# Nanobody recognition of a RelE/ParE family toxin

The target was a type II toxin-antitoxin system RelE/ParE family toxin from Bacteroidota.

Target sequence: MEQKPKFQVVYMQEAIEFLQSLNEKVRDKIAYNIGKSMLVLDKELFKKLDNTDIWEFRTIYNGMAYRLLAFWDTDTDTLVVATHGFTKKSQKTPPKEIAKAQEIRKKYFNSKNK

Starting nanobody, numbered sequentially along its chain: QWQLVESGGGLVQAGGSLRLSCTASGFTFGLFLMAWYRQTAGNEREWVAFINQVGQTDYAKSVKGRFTISRDNAKNTVYLQMNSLKPEDTAVYYCATVNGVNPDRFEILYWGQGTPVTVSS

Here is the predicted structure of the unmutated complex.
Amino acid sequence: MEQKPKFQVVYMQEAIEFLQSLNEKVRDKIAYNIGKSMLVLDKELFKKLDNTDIWEFRTIYNGMAYRLLAFWDTDTDTLVVATHGFTKKSQKTPPKEIAKAQEIRKKYFNSKNK
Amino acid sequence: QWQLVESGGGLVQAGGSLRLSCTASGFTFGLFLMAWYRQTAGNEREWVAFINQVGQTDYAKSVKGRFTISRDNAKNTVYLQMNSLKPEDTAVYYCATVNGVNPDRFEILYWGQGTPVTVSS
Repeated sequence: MEQKPKFQVVYMQEAIEFLQSLNEKVRDKIAYNIGKSMLVLDKELFKKLDNTDIWEFRTIYNGMAYRLLAFWDTDTDTLVVATHGFTKKSQKTPPKEIAKAQEIRKKYFNSKNK
Repeated sequence: QWQLVESGGGLVQAGGSLRLSCTASGFTFGLFLMAWYRQTAGNEREWVAFINQVGQTDYAKSVKGRFTISRDNAKNTVYLQMNSLKPEDTAVYYCATVNGVNPDRFEILYWGQGTPVTVSS
């Protein structure tokens, strides 16, 4: 039976730049995990951050935690927009990264109204 | 640097088949939707097919049923199997790395160099 994805992913330029900065093996793991998240929702791989409209793609590789923040664009099918990424050094997603993603989301939807 | 290199083009008679390949270097193929475009002399590039990160595909009406796109993420390669070729399929074929979900509004992140295909009658 052919599996149907639950959403599609597009990347903002800053997310692309983050991915470009990583070595190939890390990018491969991230790509695998994003692909898996598109088929099956798994909170270990793709999770909504509490009290926000921001979601987080999650990858662990060689003990390092890599995060790509994102939001849903419900105006166009089930589309997820990846805003930017970072390497996580603490247990909690830093509030500054969440705020950055929220600002990018706001600008994204404002630009669609033009 | 990130590169896309197409191969497999050439001269073929109408009704024949060709298989195009496009190999990426310097980036991870599995992150992106990949597409084939083609360009005839004097015209703009037109979308032919896409395949998303998980293998879901779609095709332009003019090639549906004759062309098949596929990808091998382990080899960073996308393929276009072209069957039942017509002279109208003569073009330079380009692969592309794409942001987007709708061919009308794809943002092309990176183009390949192109591989020419000629279909004789």

All structures and binding effects described here were computed, and none was tested by experiment.

## Step 1: Leucine in place of Val101

With leucine in place of Val101, in the binder's CDR3 loop, predicted affinity was far lower. Valine had rested against target Gln8, whereas the variant could not be placed reliably. The position may have had little room for a longer side chain, and the starting sequence remained the working design.

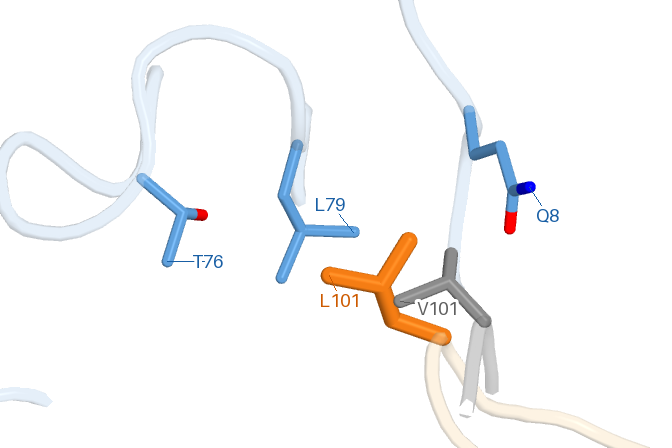
Leucine (orange) in place of Val101 (gray), with target Gln8, Thr76 and Leu79 (blue). Each close-up shows one of several predicted models, with close polar atoms joined by dashes; only those that persist from model to model count as bonds in the text.

## Step 2: Serine in place of Gly26

Serine in place of Gly26, in CDR1, left predicted affinity essentially unchanged. Glycine had only grazed target Arg27, and serine found no lasting partner. Binder Tyr110 gained a hydrogen bond to target Gln20 without evident benefit, and glycine was kept.

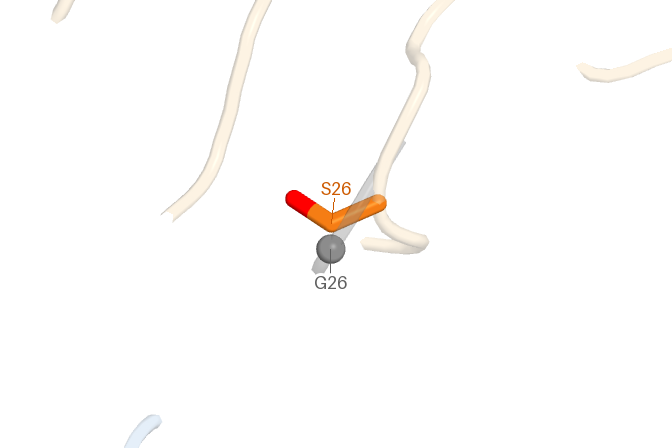
Serine in place of binder Gly26.

## Step 3: Threonine in place of Leu109

Threonine in place of Leu109, in CDR3, lowered predicted affinity sharply. Leucine had lain against Ile16 on a target helix, and without it no dependable binding position emerged. The shorter, more polar threonine probably covered this hydrophobic spot poorly, so leucine stayed.

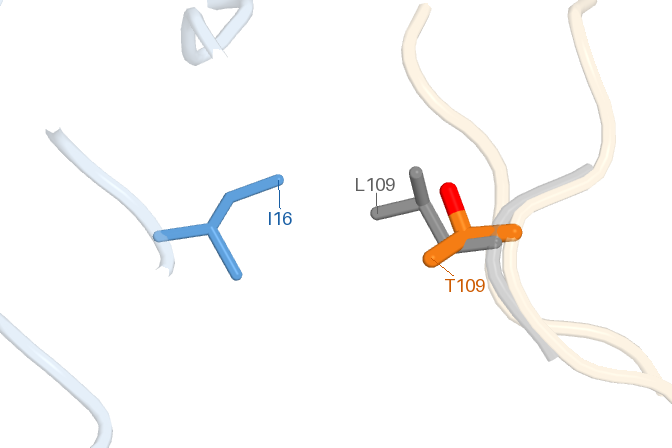
Threonine in place of Leu109, overlaid on the earlier pose beside target Ile16.

## Step 4: Swaps at Leu31 and Gly100

Glycine in place of Leu31 in CDR1 and glutamate in place of Gly100 in CDR3 gave much lower predicted affinity. Leu31 had touched target Leu19 and Ala31 and formed a backbone hydrogen bond to target Tyr11, while Gly100 had brushed target Val10. The variant had no reliable placement and was dropped. Either lost hydrophobic packing or the added charge could have been responsible.

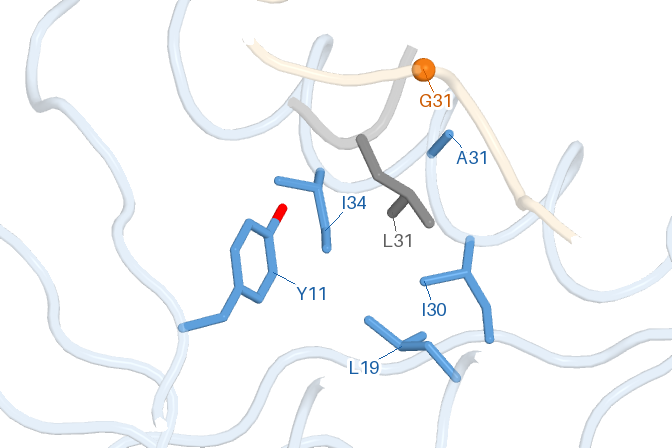
Glycine in place of Leu31, overlaid on the earlier pose with target Tyr11, Leu19 and Ala31.

## Step 5: Serine in place of Val54

With serine in place of Val54, in CDR2, predicted affinity was lower. Valine had nestled among target Pro5, Gly35, Met38 and Leu39, but serine reached only the last two. A small hydroxyl-bearing side chain seemed a poor match for this nonpolar patch. Although binder Tyr110 again gained its hydrogen bond to target Gln20, valine was retained.

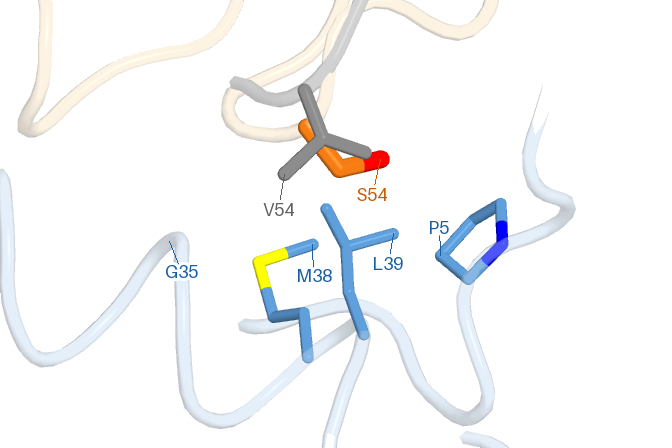
Serine in place of Val54, with target Pro5, Gly35, Met38 and Leu39.

## Step 6: Swaps at Gly26, Phe27, Gly30 and Phe32

CDR1 received serine in place of Gly26, leucine in place of Phe27, tyrosine in place of Gly30 and proline in place of Phe32. Predicted affinity fell steeply, and none was kept. Phe32 had leaned on target Tyr11, while the others had skimmed target Arg27 or Ala31. The new complex was too uncertain to interpret. Since the serine had been neutral alone, the other swaps were likelier causes, perhaps through crowding or a distorted loop.

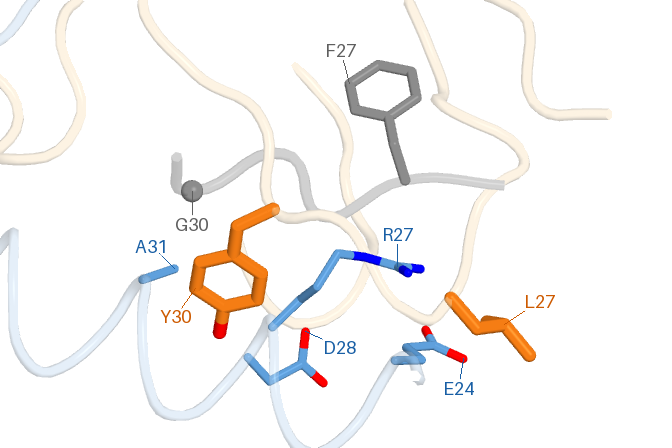
Tyrosine in place of Gly30 and leucine in place of Phe27, overlaid on the earlier pose near target Arg27, Asp28 and Ala31.

## Step 7: Alanine in place of Val101

Alanine in place of Val101 raised predicted affinity and entered the working design. Like valine, it lay against target Gln8, so the contacts alone did not explain the gain. Taken with the leucine result, it suggested that a smaller side chain let CDR3 settle more comfortably against this target strand.

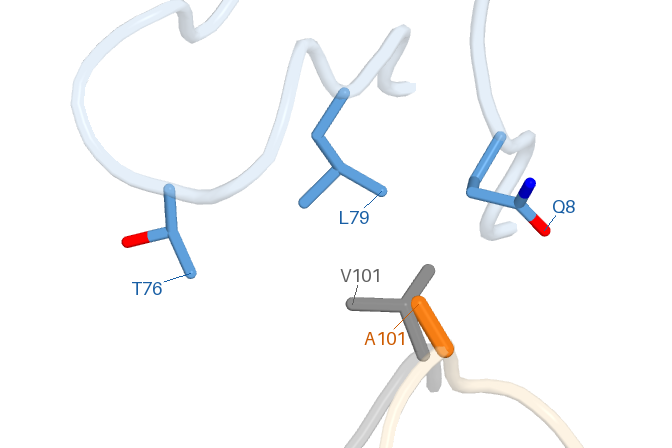
Alanine in place of Val101, with target Gln8, Thr76 and Leu79.

## Step 8: Swaps at Gln53 and Arg105

Methionine in place of Gln53 in CDR2 and serine in place of Arg105 in CDR3 brought higher predicted affinity, and both were carried forward. Methionine kept glutamine's contact with target Met38 and added target Ile34, plausibly suiting that hydrophobic helix face. Arginine had lacked a steady partner, whereas serine grazed target Asp77, which binder Ala101 now also touched. Neither swap could be credited alone.

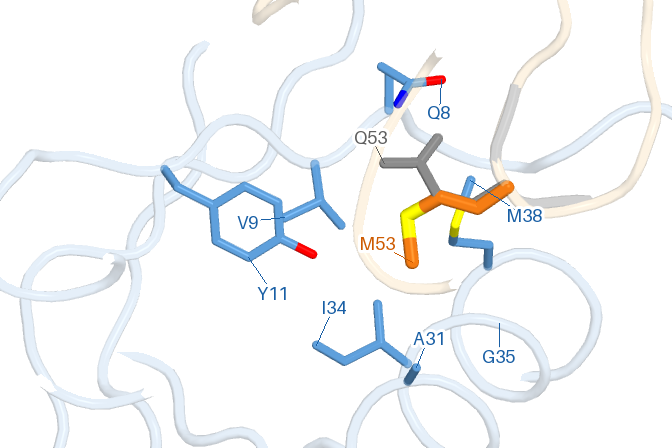
Methionine in place of Gln53, with target residues including Ile34 and Met38.

## Step 9: Swaps at Asp58 and Phe106

With serine in place of Asp58 in CDR2 and valine in place of Phe106 in CDR3, predicted affinity was much lower, and the pair was discarded. Neither position held a steady target contact before or after, but binder Asn99 lost its packing against target Val10. The effect may have been indirect, for instance if the phenyl ring had supported the shape of CDR3.

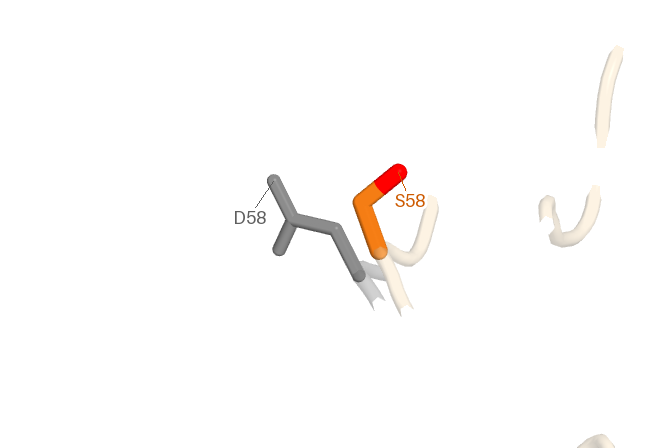
Serine in place of binder Asp58.

## Step 10: Swaps at Leu33 and Ala101

Glutamine in place of Leu33 in CDR1 and tyrosine in place of Ala101 made predicted affinity far lower, leaving the working design unchanged. Position 33 still made only glancing contact. Tyrosine traded alanine's contacts with target Gln8 and Asp77 for target Leu79, and binder Asn102 lost its hydrogen bond to that aspartate. This fitted a size limit at position 101 without isolating it.

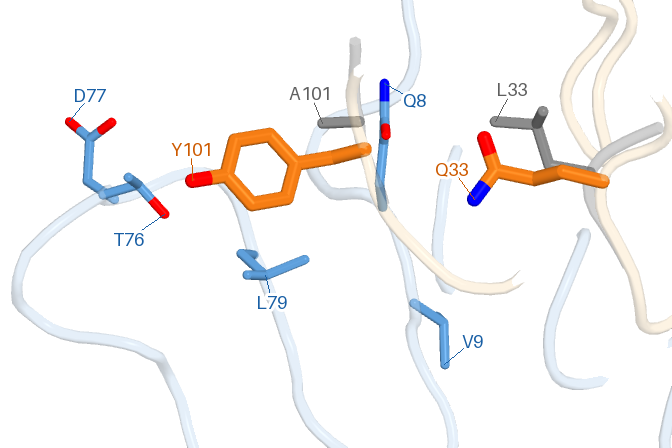
Tyrosine in place of Ala101 and glutamine in place of Leu33, with target Gln8, Asp77 and Leu79.

## Step 11: Swaps at Asn52, Met53, Val54 and Ile108

This step combined glycine in place of Asn52, leucine in place of Met53, isoleucine in place of Val54 and proline in place of Ile108. Predicted affinity dropped greatly, and the set was rejected. In CDR2, glycine gave up faint contacts, leucine exchanged target Ile34 for Val9, and isoleucine lost target Met38.

Position 108 had no steady target contact in either form, although proline may have bent CDR3: binder Ala101 lost its packing and Asn102 its hydrogen bond. A hydrogen bond gained between binder Gln56 and target Gln8 did not compensate.

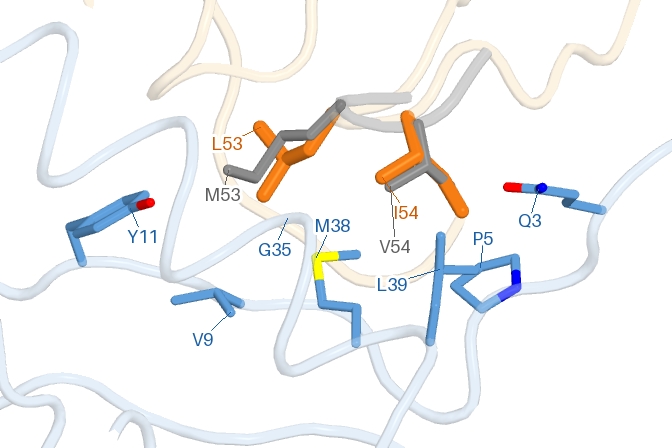
Isoleucine in place of Val54 and leucine in place of Met53, with target Pro5, Val9, Met38 and Leu39.

## Step 12: Swaps at Gly26, Thr57, Asn99 and Asn102

Aspartate in place of Gly26, histidine in place of Thr57, isoleucine in place of Asn99 and tyrosine in place of Asn102 gave far lower predicted affinity. The first two positions had been marginal to the interface. In CDR3, however, Asn99 had hydrogen-bonded to the backbone of target Tyr11, and Asn102 to target Asp77. Losing these amides may explain why the variant found no convincing placement. It was set aside.

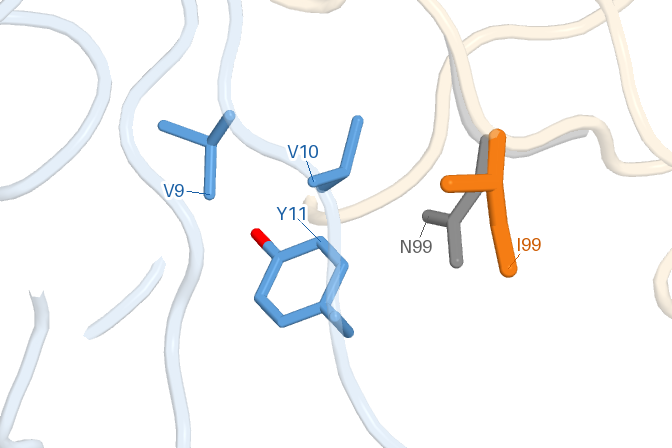
Isoleucine in place of Asn99, overlaid on the earlier pose with target Val9, Val10 and Tyr11.

## Step 13: Swaps at Leu33, Asp58, Ala101 and Ser105

Glutamine in place of Leu33 and asparagine in place of Asp58 accompanied two reversions, valine in place of Ala101 and arginine in place of Ser105. Predicted affinity was much lower, and none was adopted. Contacts at positions 33 and 58 hardly changed. Valine touched target Gln8 and Leu79, but binder positions 101, 102 and 105 all lost target Asp77. Undoing earlier swaps plausibly outweighed the hydrogen bonds that binder Asn52 and Gln56 gained to target Gln8.

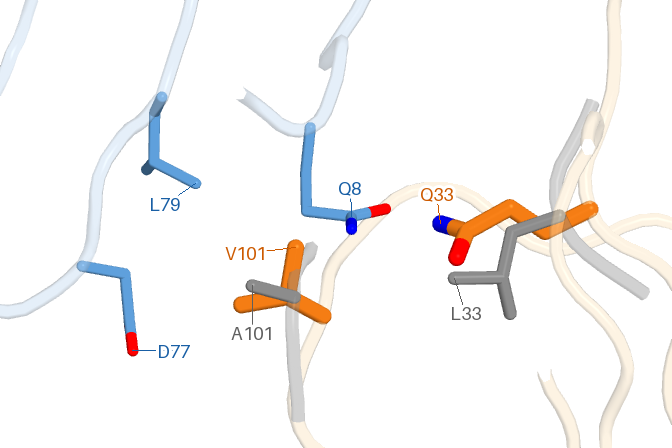
Valine in place of Ala101 and glutamine in place of Leu33, with target Gln8, Asp77 and Leu79.

## Step 14: Swaps at Leu33, Asn52, Asp58 and Tyr110

Alanine in place of Leu33, glycine in place of Asn52, serine in place of Asp58 and lysine in place of Tyr110 gave higher predicted affinity, and all joined the working design. None of the new residues contacted the target steadily, and the hydrogen bonds from binder Tyr110 to target Gln20 and binder Asn102 to target Asp77 disappeared.

The gains lay elsewhere. Binder Leu31 packed against target Tyr11, binder Gln56 hydrogen-bonded to target Gln8, and binder Thr57 formed a backbone hydrogen bond to target Glu2. Smaller neighbors may have let these residues settle closer. The presence of Ser58 here also pointed to the loss of Phe106 as the likelier problem in step 9.

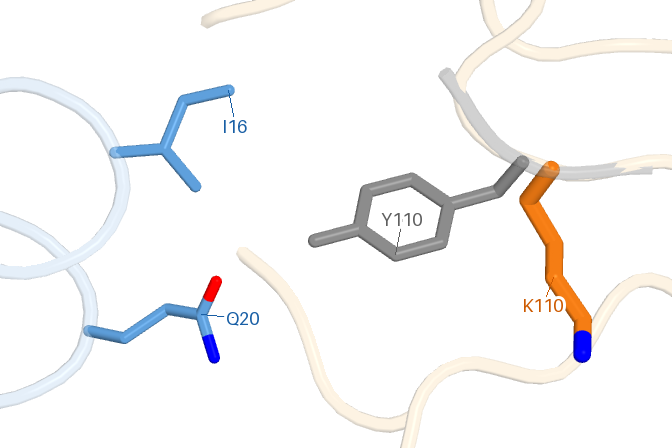
Lysine in place of Tyr110, with target Ile16 and Gln20.

## Step 15: Swaps at Leu31 and Met53

Phenylalanine in place of Leu31 and asparagine in place of Met53 lowered predicted affinity and were not kept. The ring added contacts with target Arg27, Ile30 and Ile34, but the backbone hydrogen bond to target Tyr11 vanished. Asparagine held target Met38 while losing Ile34. Binder Phe27 gained target Leu19 and Gln20 as framework Trp2 lost target Ile16 and Gln20. Broader contact in CDR1 apparently did not repay these losses.

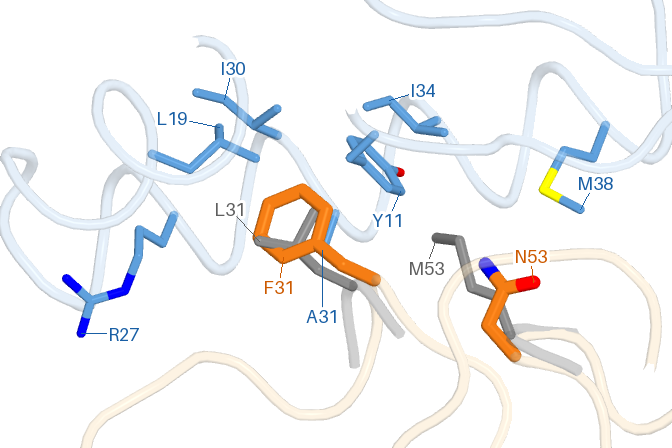
Phenylalanine in place of Leu31 and asparagine in place of Met53, with target Tyr11, Leu19, Ile34 and Met38.

## Step 16: Swaps at Thr28, Leu31, Val54 and Ala101

With isoleucine in place of Thr28, lysine in place of Leu31, leucine in place of Val54 and arginine in place of Ala101, predicted affinity was far lower. No trustworthy complex emerged, and the working design stood. Possible causes included loss of threonine's hydrogen bond to target Arg27, a charge beside nonpolar target Leu19 and Ala31, and excess bulk at binder positions 54 and 101.

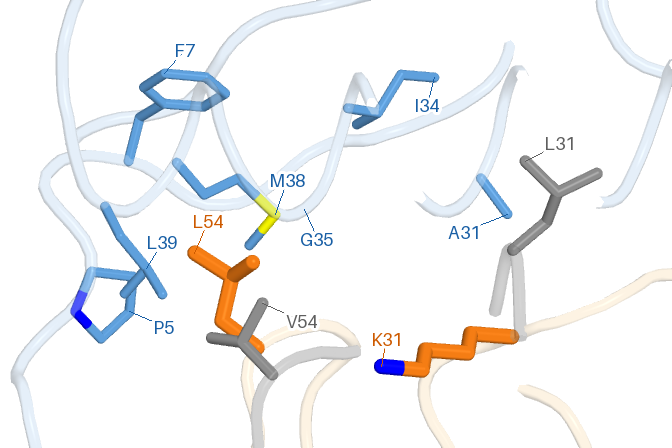
Lysine in place of Leu31 and leucine in place of Val54, overlaid on the earlier pose with target Pro5, Ala31, Ile34 and Met38.

## Step 17: Swaps at Leu31, Gly55, Thr57 and Asn99

Phenylalanine in place of Leu31, arginine in place of Gly55, alanine in place of Thr57 and leucine in place of Asn99 sent predicted affinity much lower. Gly55 had brushed target Glu2 and Thr57 had bonded to it, while Leu31 and Asn99 had both hydrogen-bonded to target Tyr11. Leucine's side chain could not replace asparagine's bond, but the variant's uncertain placement left the cause unresolved. These swaps were discarded.

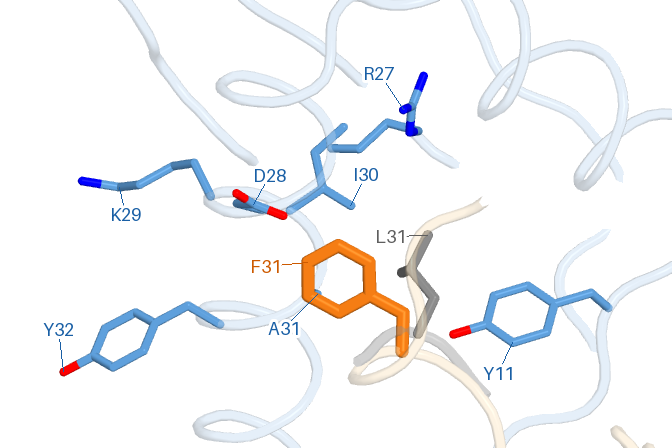
Phenylalanine in place of Leu31, overlaid on the earlier pose with target Tyr11, Arg27 and Ala31.

## The final design

The best design came from step 14, with a confidently modeled interface and far higher predicted affinity than the start. Its new residues were Ala33, Gly52, Met53, Ser58, Ala101, Ser105 and Lys110.

Final sequence: QWQLVESGGGLVQAGGSLRLSCTASGFTFGLFAMAWYRQTAGNEREWVAFIGMVGQTSYAKSVKGRFTISRDNAKNTVYLQMNSLKPEDTAVYYCATVNGANPDSFEILKWGQGTPVTVSS

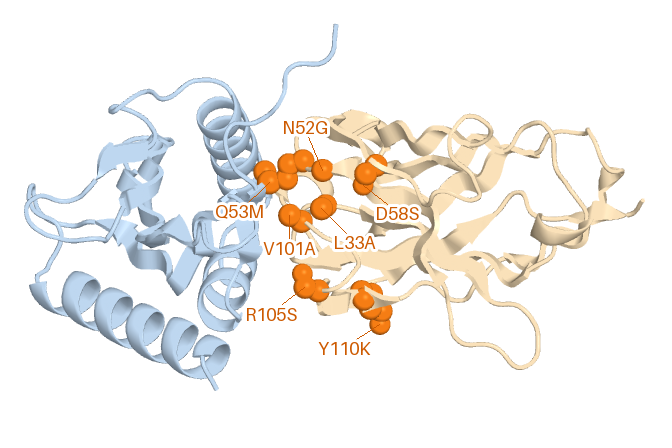
The final complex, with the target pale blue, the binder pale orange and side chains that differ from the start as orange spheres.

## What the predictions favored

The predictions favored nonpolar side chains against the target's helices: binder Leu31 on target Leu19 and Ala31, Met53 on target Ile34 and Met38, and Val54 on target Gly35, Met38 and Leu39. Binder Trp2, Phe32 and Leu109 gathered around target Ile16. Along the target strand from Gln8 to Tyr11, the favored arrangement combined hydrogen-bonding amides at binder positions 56 and 99, the backbone bond of Leu31 and a small alanine at 101. Binder Thr28 and Thr57 added hydrogen bonds to target Arg27 and Glu2, respectively.

Single swaps argued most directly against small polar residues at binder positions 54 and 109 and against bulk at 101. Combined swaps suggested, less firmly, leaving binder Leu31, Phe32, Asn99 and Phe106 alone. An extra contact or hydrogen bond did not by itself ensure higher predicted affinity.